The starting design was a 70-residue minibinder that lay against its target through its second and fourth helices. The target was a predicted pPIWI-associating nuclease domain-containing protein from Listeriaceae, possibly just one domain of it.

Target sequence: MNNIEKKKQISFSNFKNLNIFDSEQLVMLKGGIQALRQISNPCRLIHFCVDMRCFLDDFFNKRTPYKQVQSESWYEPEIDQVTKKPKKHPSRQSHLIYWIKKEIEAYDIDVRKGTIDKIKSSDHLVKMLNSYGGICKKIHSDGKLGALLNISDQEIKDQKNEILSDLYNFFYACKRFDLRYVRI

Starting binder: SEAEEIIKELERAGNPSDVFFLLLFLLKSGPSIEQIEKALEAAKPFKNDEDIRKVMKKLKKMLKEAKKEQ

The predicted pose of the binder on its target:
Amino acid sequence: MNNIEKKKQISFSNFKNLNIFDSEQLVMLKGGIQALRQISNPCRLIHFCVDMRCFLDDFFNKRTPYKQVQSESWYEPEIDQVTKKPKKHPSRQSHLIYWIKKEIEAYDIDVRKGTIDKIKSSDHLVKMLNSYGGICKKIHSDGKLGALLNISDQEIKDQKNEILSDLYNFFYACKRFDLRYVRI
Amino acid sequence: SEAEEIIKELERAGNPSDVFFLLLFLLKSGPSIEQIEKALEAAKPFKNDEDIRKVMKKLKKMLKEAKKEQ
């Protein structure tokens, strides 16, 4: 074994064992990981990244639908820095606030403006947002297509491991707020 | 155990937002009588916060029910 320190390598089974994904999400994740095994496919890293984006987006679209998030009294659309107009869809932060709010309400605790402020300032939300944003930067490859096509098999493996580890850590943090795993 | 880790974090927590979420996570963990008592003691400095009071009330109710079964 070449690893003196344990290297965390994240597999499909690690995600499945979080028990927060539906069957469609698990198929999508498995398909993306399998795409990397197609050595004859020069676009396999790009396909993996697209599948990971779809996997991530489907998770939030099902738990925090746009219309429900946008109907919240605390909702403020993010301003697009280029167009200077409100963005059409909720920010990553708005999706996470909505989800945490719904989890708090499941404990029969009223969510007030002060409660929303606690969510926004919490160490847990800040860490989740940083993780989410970092993953998004890694799976978007706009303007780097040539570099992605000329990448070695080892570099593909390294990028896969990094992206999967980041995704796993992010969803592990998400699991703390998922009441569907409360067994009582 | 998850509950013991939560209590350690709670004893170090210095702001109401972190205390509030740690108490919520403790509710989810199914804590023992001793763990609930430790958490309520650690949360005392923050009891003026409305959200923290509400979660503490839920923990106190859980404690009372657990003690009745002894």

Helix 2 laid a row of hydrophobic side chains along the target's helices, between Tyr107 and His124. Helix 4 and the loop before it presented acidic groups to the target's Arg112 and Lys118. Throughout, residues numbered 100 or above are the target's, and the rest are the binder's. All structures and binding effects were predicted from modelled interfaces, not measured.

## Step 1: Phe20Tyr

We began with Phe20Tyr in helix 2, where the ring had rested against the target's Ile104, Thr115 and Lys118. Computed binding went down. Tyrosine kept Thr115 and Lys118 but lost Ile104, and nearby Asp18 lost its hydrogen bond to the backbone of Asp123. The added hydroxyl may have been awkward in this partly hydrophobic spot.

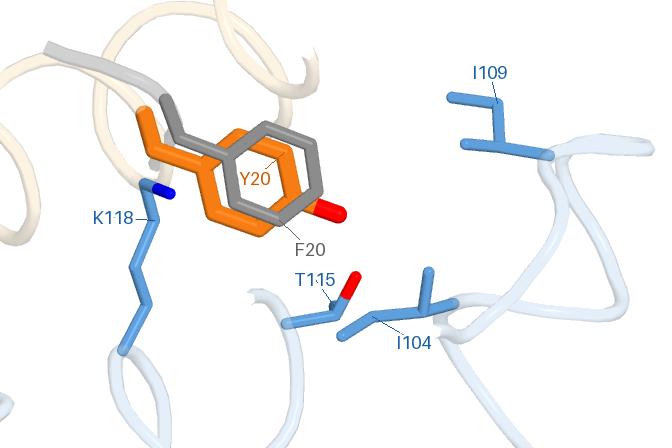
Phe20Tyr beside Ile104, Thr115 and Lys118, with the old side chain gray, the new one orange and target residues blue. Only one of the repeated predictions is pictured each time, with dashes for its possible hydrogen bonds; the text goes by what most predictions agree on, which may be fewer bonds.

## Step 2: Phe21Ile/Pro45Ala

Next came Phe21Ile/Pro45Ala. Phe21 had occupied a pocket formed by the target's Ile100, Ile104, Ile119, Ser122, His124 and Phe177, while Pro45, in a loop, had no lasting contact. The pair was predicted to be harmless but brought no gain, so it was not kept. Ile21 reached only Ser122, His124 and Phe177, and Ala45 stayed clear of the target. Apparently an aromatic ring was not essential at 21.

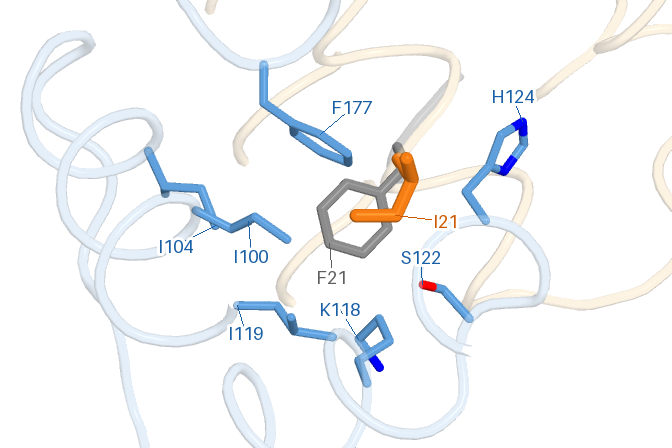
Phe21Ile with target residues including Ile100, Ile119, His124 and Phe177.

## Step 3: Asp51Phe

Asp51Phe, in helix 4, replaced a carboxylate that had formed salt bridges with the target's Arg112 and Lys118 and a hydrogen bond with Thr115. It was predicted to be very damaging. The ring lay against Gly114, Thr115 and Lys118 without those polar bonds, and Glu50 also lost its bridge to Arg112. Bulk probably could not substitute for charge on this basic patch.

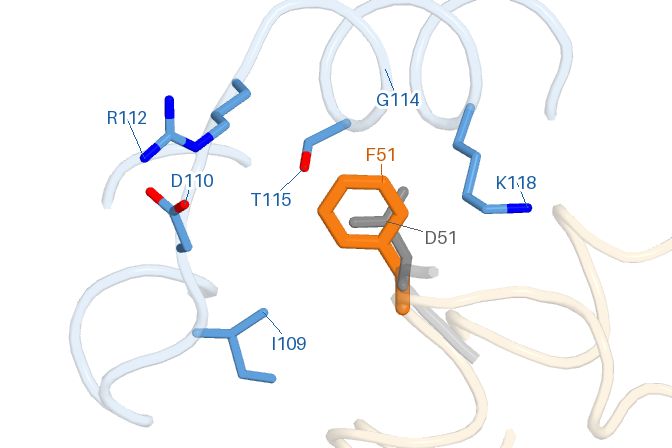
Asp51Phe near the target's Arg112, Gly114, Thr115 and Lys118.

## Step 4: Leu24Phe

Leu24Phe enlarged a helix 2 side chain that had touched only the target's Tyr107. Computed binding went up, and this became the running best. The ring reached Glu103, Ile104 and Ile109 as well as Tyr107, and Lys54 gained a salt bridge to Asp110. Phenylalanine likely covered a largely hydrophobic surface that leucine had left open.

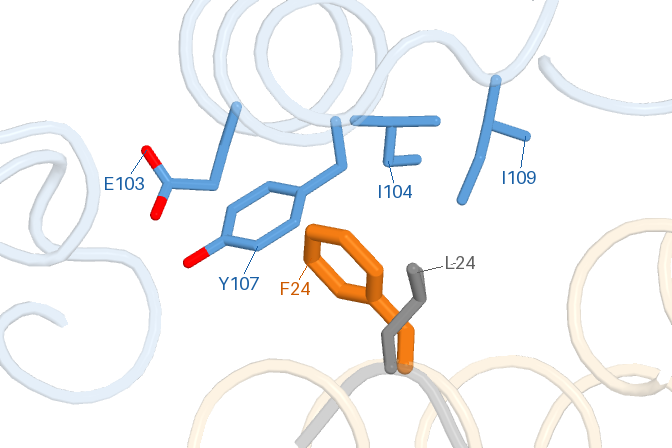
Leu24Phe among the target's Glu103, Ile104, Tyr107 and Ile109.

## Step 5: Asp49Tyr

With Phe24 in place, Asp49Tyr changed the loop residue that had paired with the target's Lys118. Computed binding fell sharply. The binder could no longer be placed reliably, so its new contacts were unknown. Losing the negative charge beside Lys118 was a plausible cause.

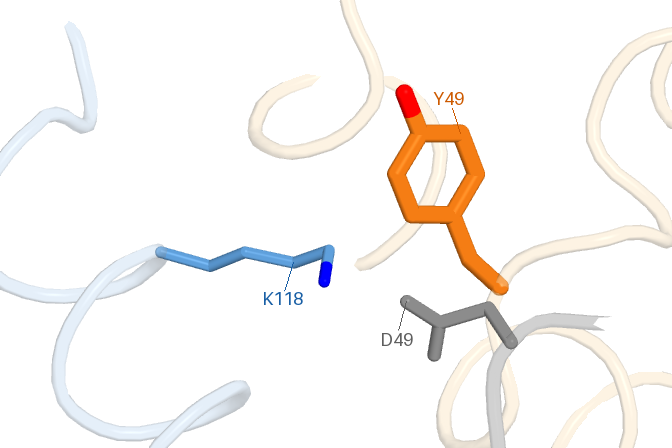
Asp49Tyr and the target's Lys118.

## Step 6: Phe21Gln/Lys28Tyr

Phe21Gln/Lys28Tyr altered helix 2 twice. Phe21 had filled its hydrophobic pocket, while Lys28 had bridged to the target's Glu103, leaned on Tyr107 and hydrogen-bonded to the backbone of Arg176. Together they were predicted to be severely harmful. No dependable binding arrangement emerged. A polar amide in the pocket, the loss of lysine's charge, or both could have been responsible.

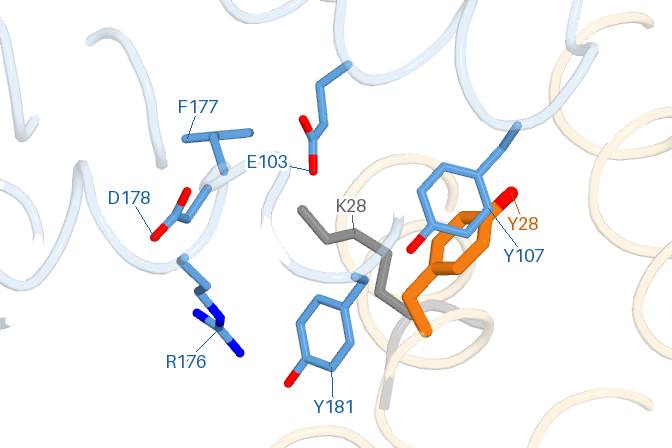
Lys28Tyr near the target's Glu103, Tyr107 and Arg176, with the variant laid onto the earlier design's pose.

## Step 7: Asp51Ser

Asp51Ser shortened and neutralized the residue that, in the running best, bonded to the target's Thr115 and Lys118. The mutation was predicted to be damaging. Serine preserved the hydrogen bond to Thr115 but not the salt bridge, and Lys58 lost its bond to the backbone of Tyr107. Hydrogen bonding alone seemed insufficient at 51.

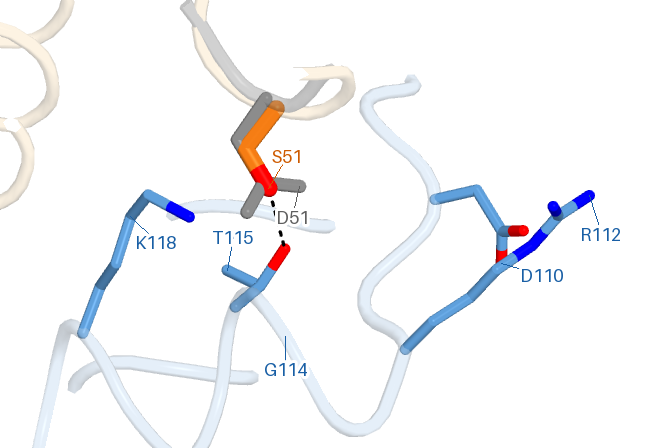
Asp51Ser near the target's Arg112, Thr115 and Lys118.

## Step 8: Lys54Pro

Lys54Pro, in helix 4, removed a lysine that had paired with the target's Asp110 while lying near the like-charged Arg112. Computed binding hardly moved, and the running best stayed. Proline only grazed Ile109. Losing an attraction and a repulsion together may have evened out, although proline generally strains a helix.

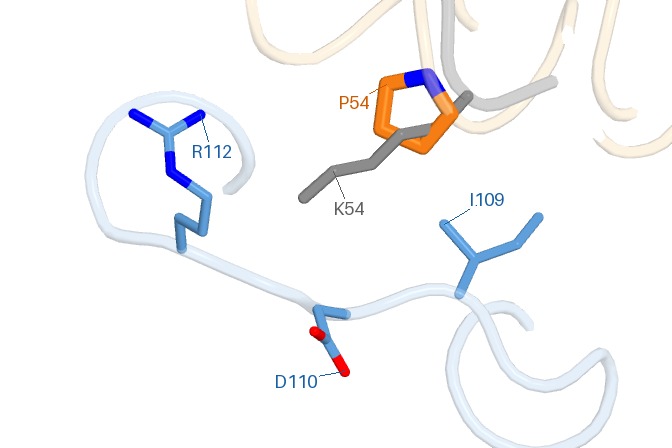
Lys54Pro beside the target's Ile109, Asp110 and Arg112.

## Step 9: Asp51Leu

Asp51Leu put a similarly shaped but nonpolar side chain where aspartate had bonded to the target's Thr115 and Lys118. Down went computed binding. Leucine touched only Thr115, and Lys54 lost its bridge to Asp110, though Phe20 and Val55 gained contact with Ile109. Aromatic, small polar and aliphatic replacements had now all fallen short, pointing to the charge as what mattered.

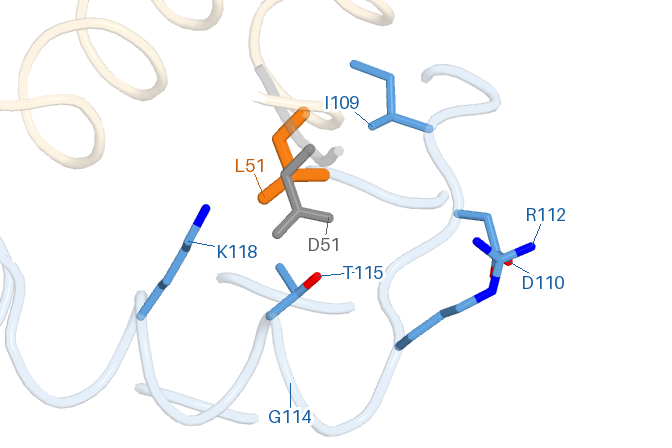
Asp51Leu near the target's Ile109, Thr115 and Lys118.

## Step 10: Phe21Ser/Val55Ile

Phe21Ser/Val55Ile shrank the ring in the target's Ile100 and Ile119 pocket and enlarged a helix 4 valine that had just brushed Ile109. This combination was predicted to be harmful. Ser21 hydrogen-bonded to Ser122 but gave up the hydrophobic contacts, while Ile55 settled against Ile109. The emptied pocket was the likelier cause, though the mutations were not tested separately.

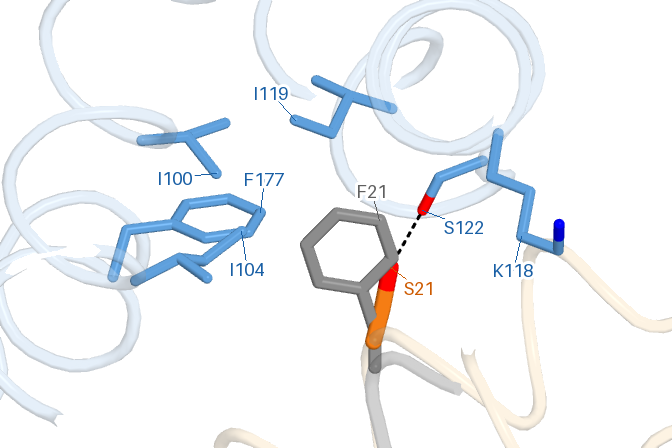
Phe21Ser with target residues including Ile100, Ile119, Ser122 and Phe177.

## Step 11: Phe24Ile

Phe24Ile exchanged the ring spanning the target's Glu103, Ile104, Tyr107 and Ile109 for a branched side chain. Computed binding dropped steeply. Isoleucine made only glancing contact with Glu103 and Ile109, and Phe21 lost Ile104. As the earlier leucine had suggested, hydrophobicity seemed inadequate without the ring's reach and flat face.

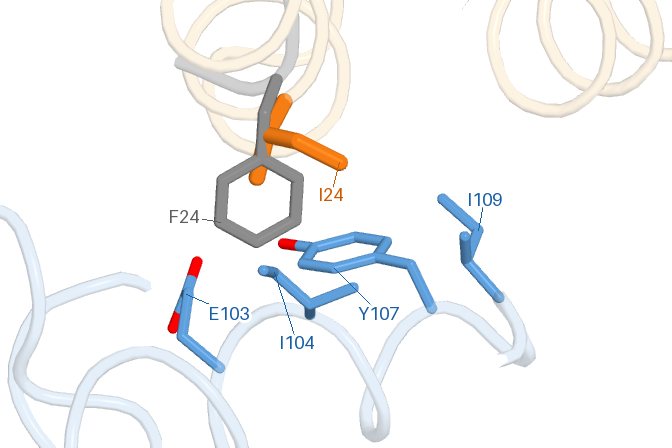
Phe24Ile among the target's Glu103, Ile104, Tyr107 and Ile109.

## Step 12: Phe25Tyr/Asp49Ser

In Phe25Tyr/Asp49Ser, the helix 2 ring had nestled against the target's His124, Arg176 and Phe177, and the loop aspartate had paired with Lys118. The prediction was for heavy damage. The binder's position became uncertain. As in step 5, the charge at 49 was gone, which may have sufficed, but the new hydroxyl at 25 could also have contributed.

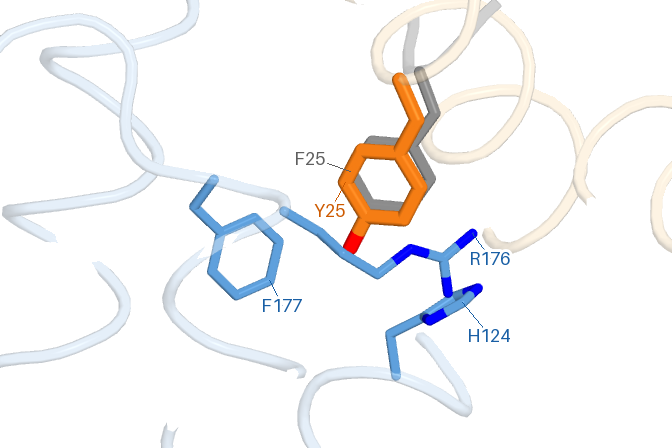
Phe25Tyr beside the target's His124, Arg176 and Phe177.

## Step 13: Ser17Glu/Phe20His

Ser17Glu/Phe20His changed the early part of helix 2. Ser17 had hydrogen-bonded to the target's Ser121 and touched Lys118 and Ser122, while Phe20 had covered Ile104, Thr115 and Lys118. Computed binding went far down. The modelling gave no trustworthy placement. Glutamate may have crowded a tight site, or histidine, like tyrosine before it, may have been too polar at 20.

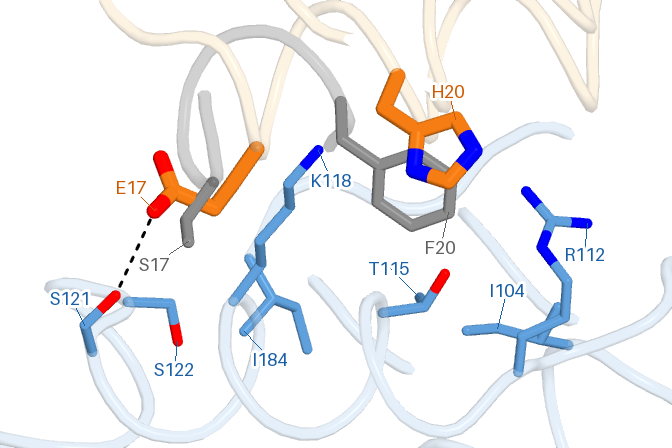
Ser17Glu/Phe20His near the target's Ile104, Thr115, Lys118, Ser121 and Ser122.

## Step 14: Leu22Tyr

Leu22Tyr changed a helix 2 residue with no consistent target contact. It was predicted to be tolerated, with no clear benefit, and was not carried forward. Tyrosine reached the target's His124, but this contact, probably at the rim of the interface, seemed to add little.

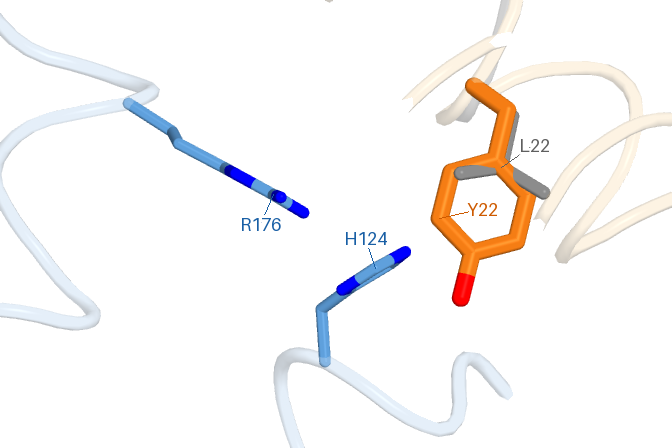
Leu22Tyr near the target's His124 and Arg176.

## Step 15: Phe24Lys

Phe24Lys offered a positive charge where the ring had met the target's Glu103, Ile104, Tyr107 and Ile109. This was predicted to be highly harmful. No convincing complex was modelled. Although Glu103 offered a possible partner, a charged, flexible chain presumably suited the surrounding hydrophobic surface poorly.

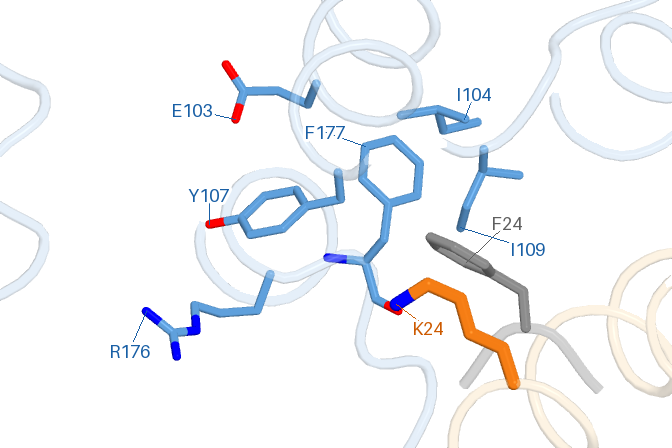
Phe24Lys with target residues including Glu103, Ile104, Tyr107 and Ile109.

## Step 16: Phe25Asn

Phe25Asn put a small amide in place of the ring lying against the target's His124, Arg176 and Phe177. A large fall in computed binding followed. Asparagine retained only Phe177, and Phe21 lost Ile104. This single mutation suggested that position 25 needed a broad, nonpolar face.

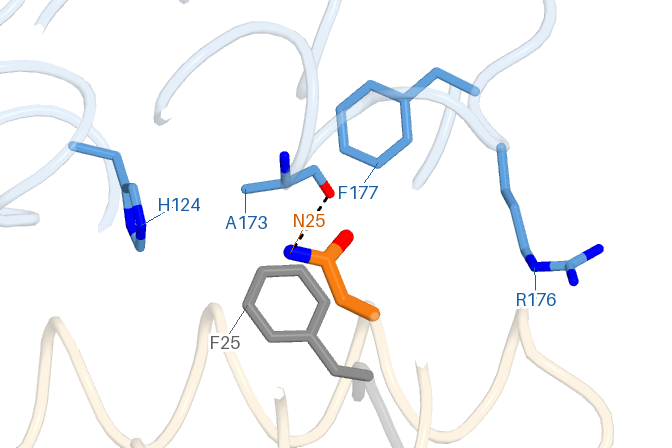
Phe25Asn beside the target's His124, Arg176 and Phe177.

## Step 17: Glu5Phe

Glu5Phe lay in helix 1, where glutamate had made no persistent contact with the target. It was predicted to be strongly damaging. Phe5 and Glu2 both met the target's Tyr172, while Phe21 gained His124 but lost Ile104, Ile119 and Phe177. The new contacts may have drawn the binder into a position that filled the central pocket less well.

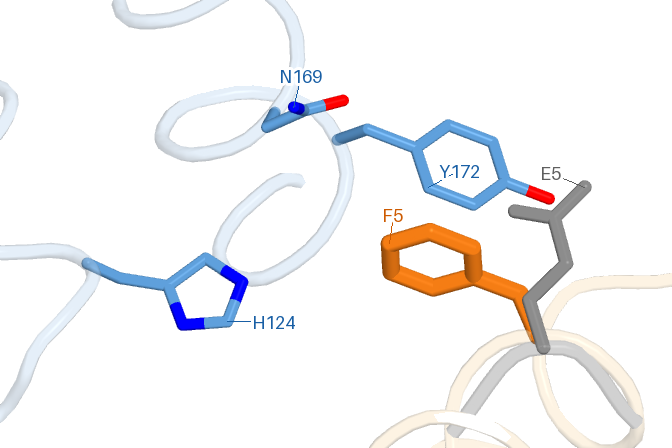
Glu5Phe near the target's His124, Asn169 and Tyr172, with the old binder laid onto the new pose.

## Step 18: Asp18Asn/Phe21Met

Asp18Asn/Phe21Met returned to helix 2. Asp18 had hydrogen-bonded to the backbone of the target's Asp123 while sitting near its negative side chain, and Phe21 had touched Ile100, Ile104, Ile119, Ser122 and Phe177. The pair was predicted to be advantageous and became the running best.

Asn18 kept the backbone bond and added a hydrogen bond to the Asp123 side chain. Met21 held Ile100, Ile119 and Ser122, though Phe24 lost Ile109 and Lys28 lost its bond to Arg176. Relief of charge repulsion and methionine's flexible fit were both plausible reasons, and neither mutation was tested alone.

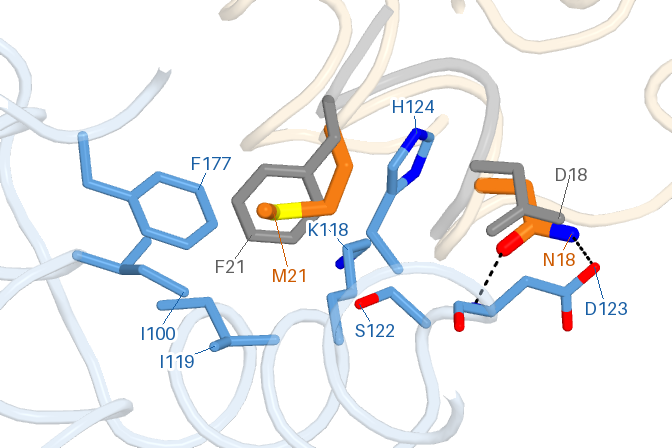
Asp18Asn/Phe21Met with target residues including Ile100, Ile119, Ser122 and Asp123.

## The final design

The best design overall carried Asp18Asn/Phe21Met/Leu24Phe. Its computed binding was far above the starting design's, and its interface was predicted with confidence.

Final binder: SEAEEIIKELERAGNPSNVFMLLFFLLKSGPSIEQIEKALEAAKPFKNDEDIRKVMKKLKKMLKEAKKEQ

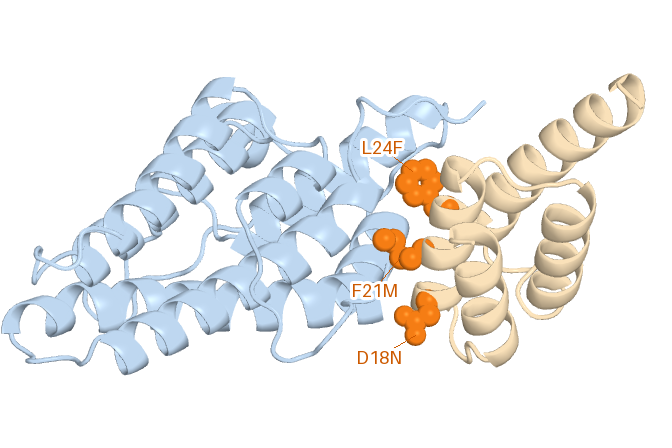
The final complex, with the target pale blue, the binder pale orange and the side chains that differ from the start as orange spheres.

## What this target wanted

The predictions favored a hydrophobic face on helix 2: phenylalanine at 20 against the target's Ile104 and Thr115, at 24 against Ile104 and Tyr107, and at 25 against His124, Arg176 and Phe177. Position 21 accepted several sizeable nonpolar side chains, with methionine in the best design.

Around that face, they favored aspartates at 49 and 51 for the target's Lys118 and, alongside Met21, a neutral asparagine at 18 facing Asp123. Ser17 and Lys28 also made polar contacts, but were changed only in pairs, so their importance remained uncertain. Positions 22, 45 and 54 tolerated the replacements tried.

The predictions argued against making the hydrophobic face more polar, shrinking the rings at 24 or 25, removing the acids beside Lys118, and adding peripheral contacts at the expense of the central pocket.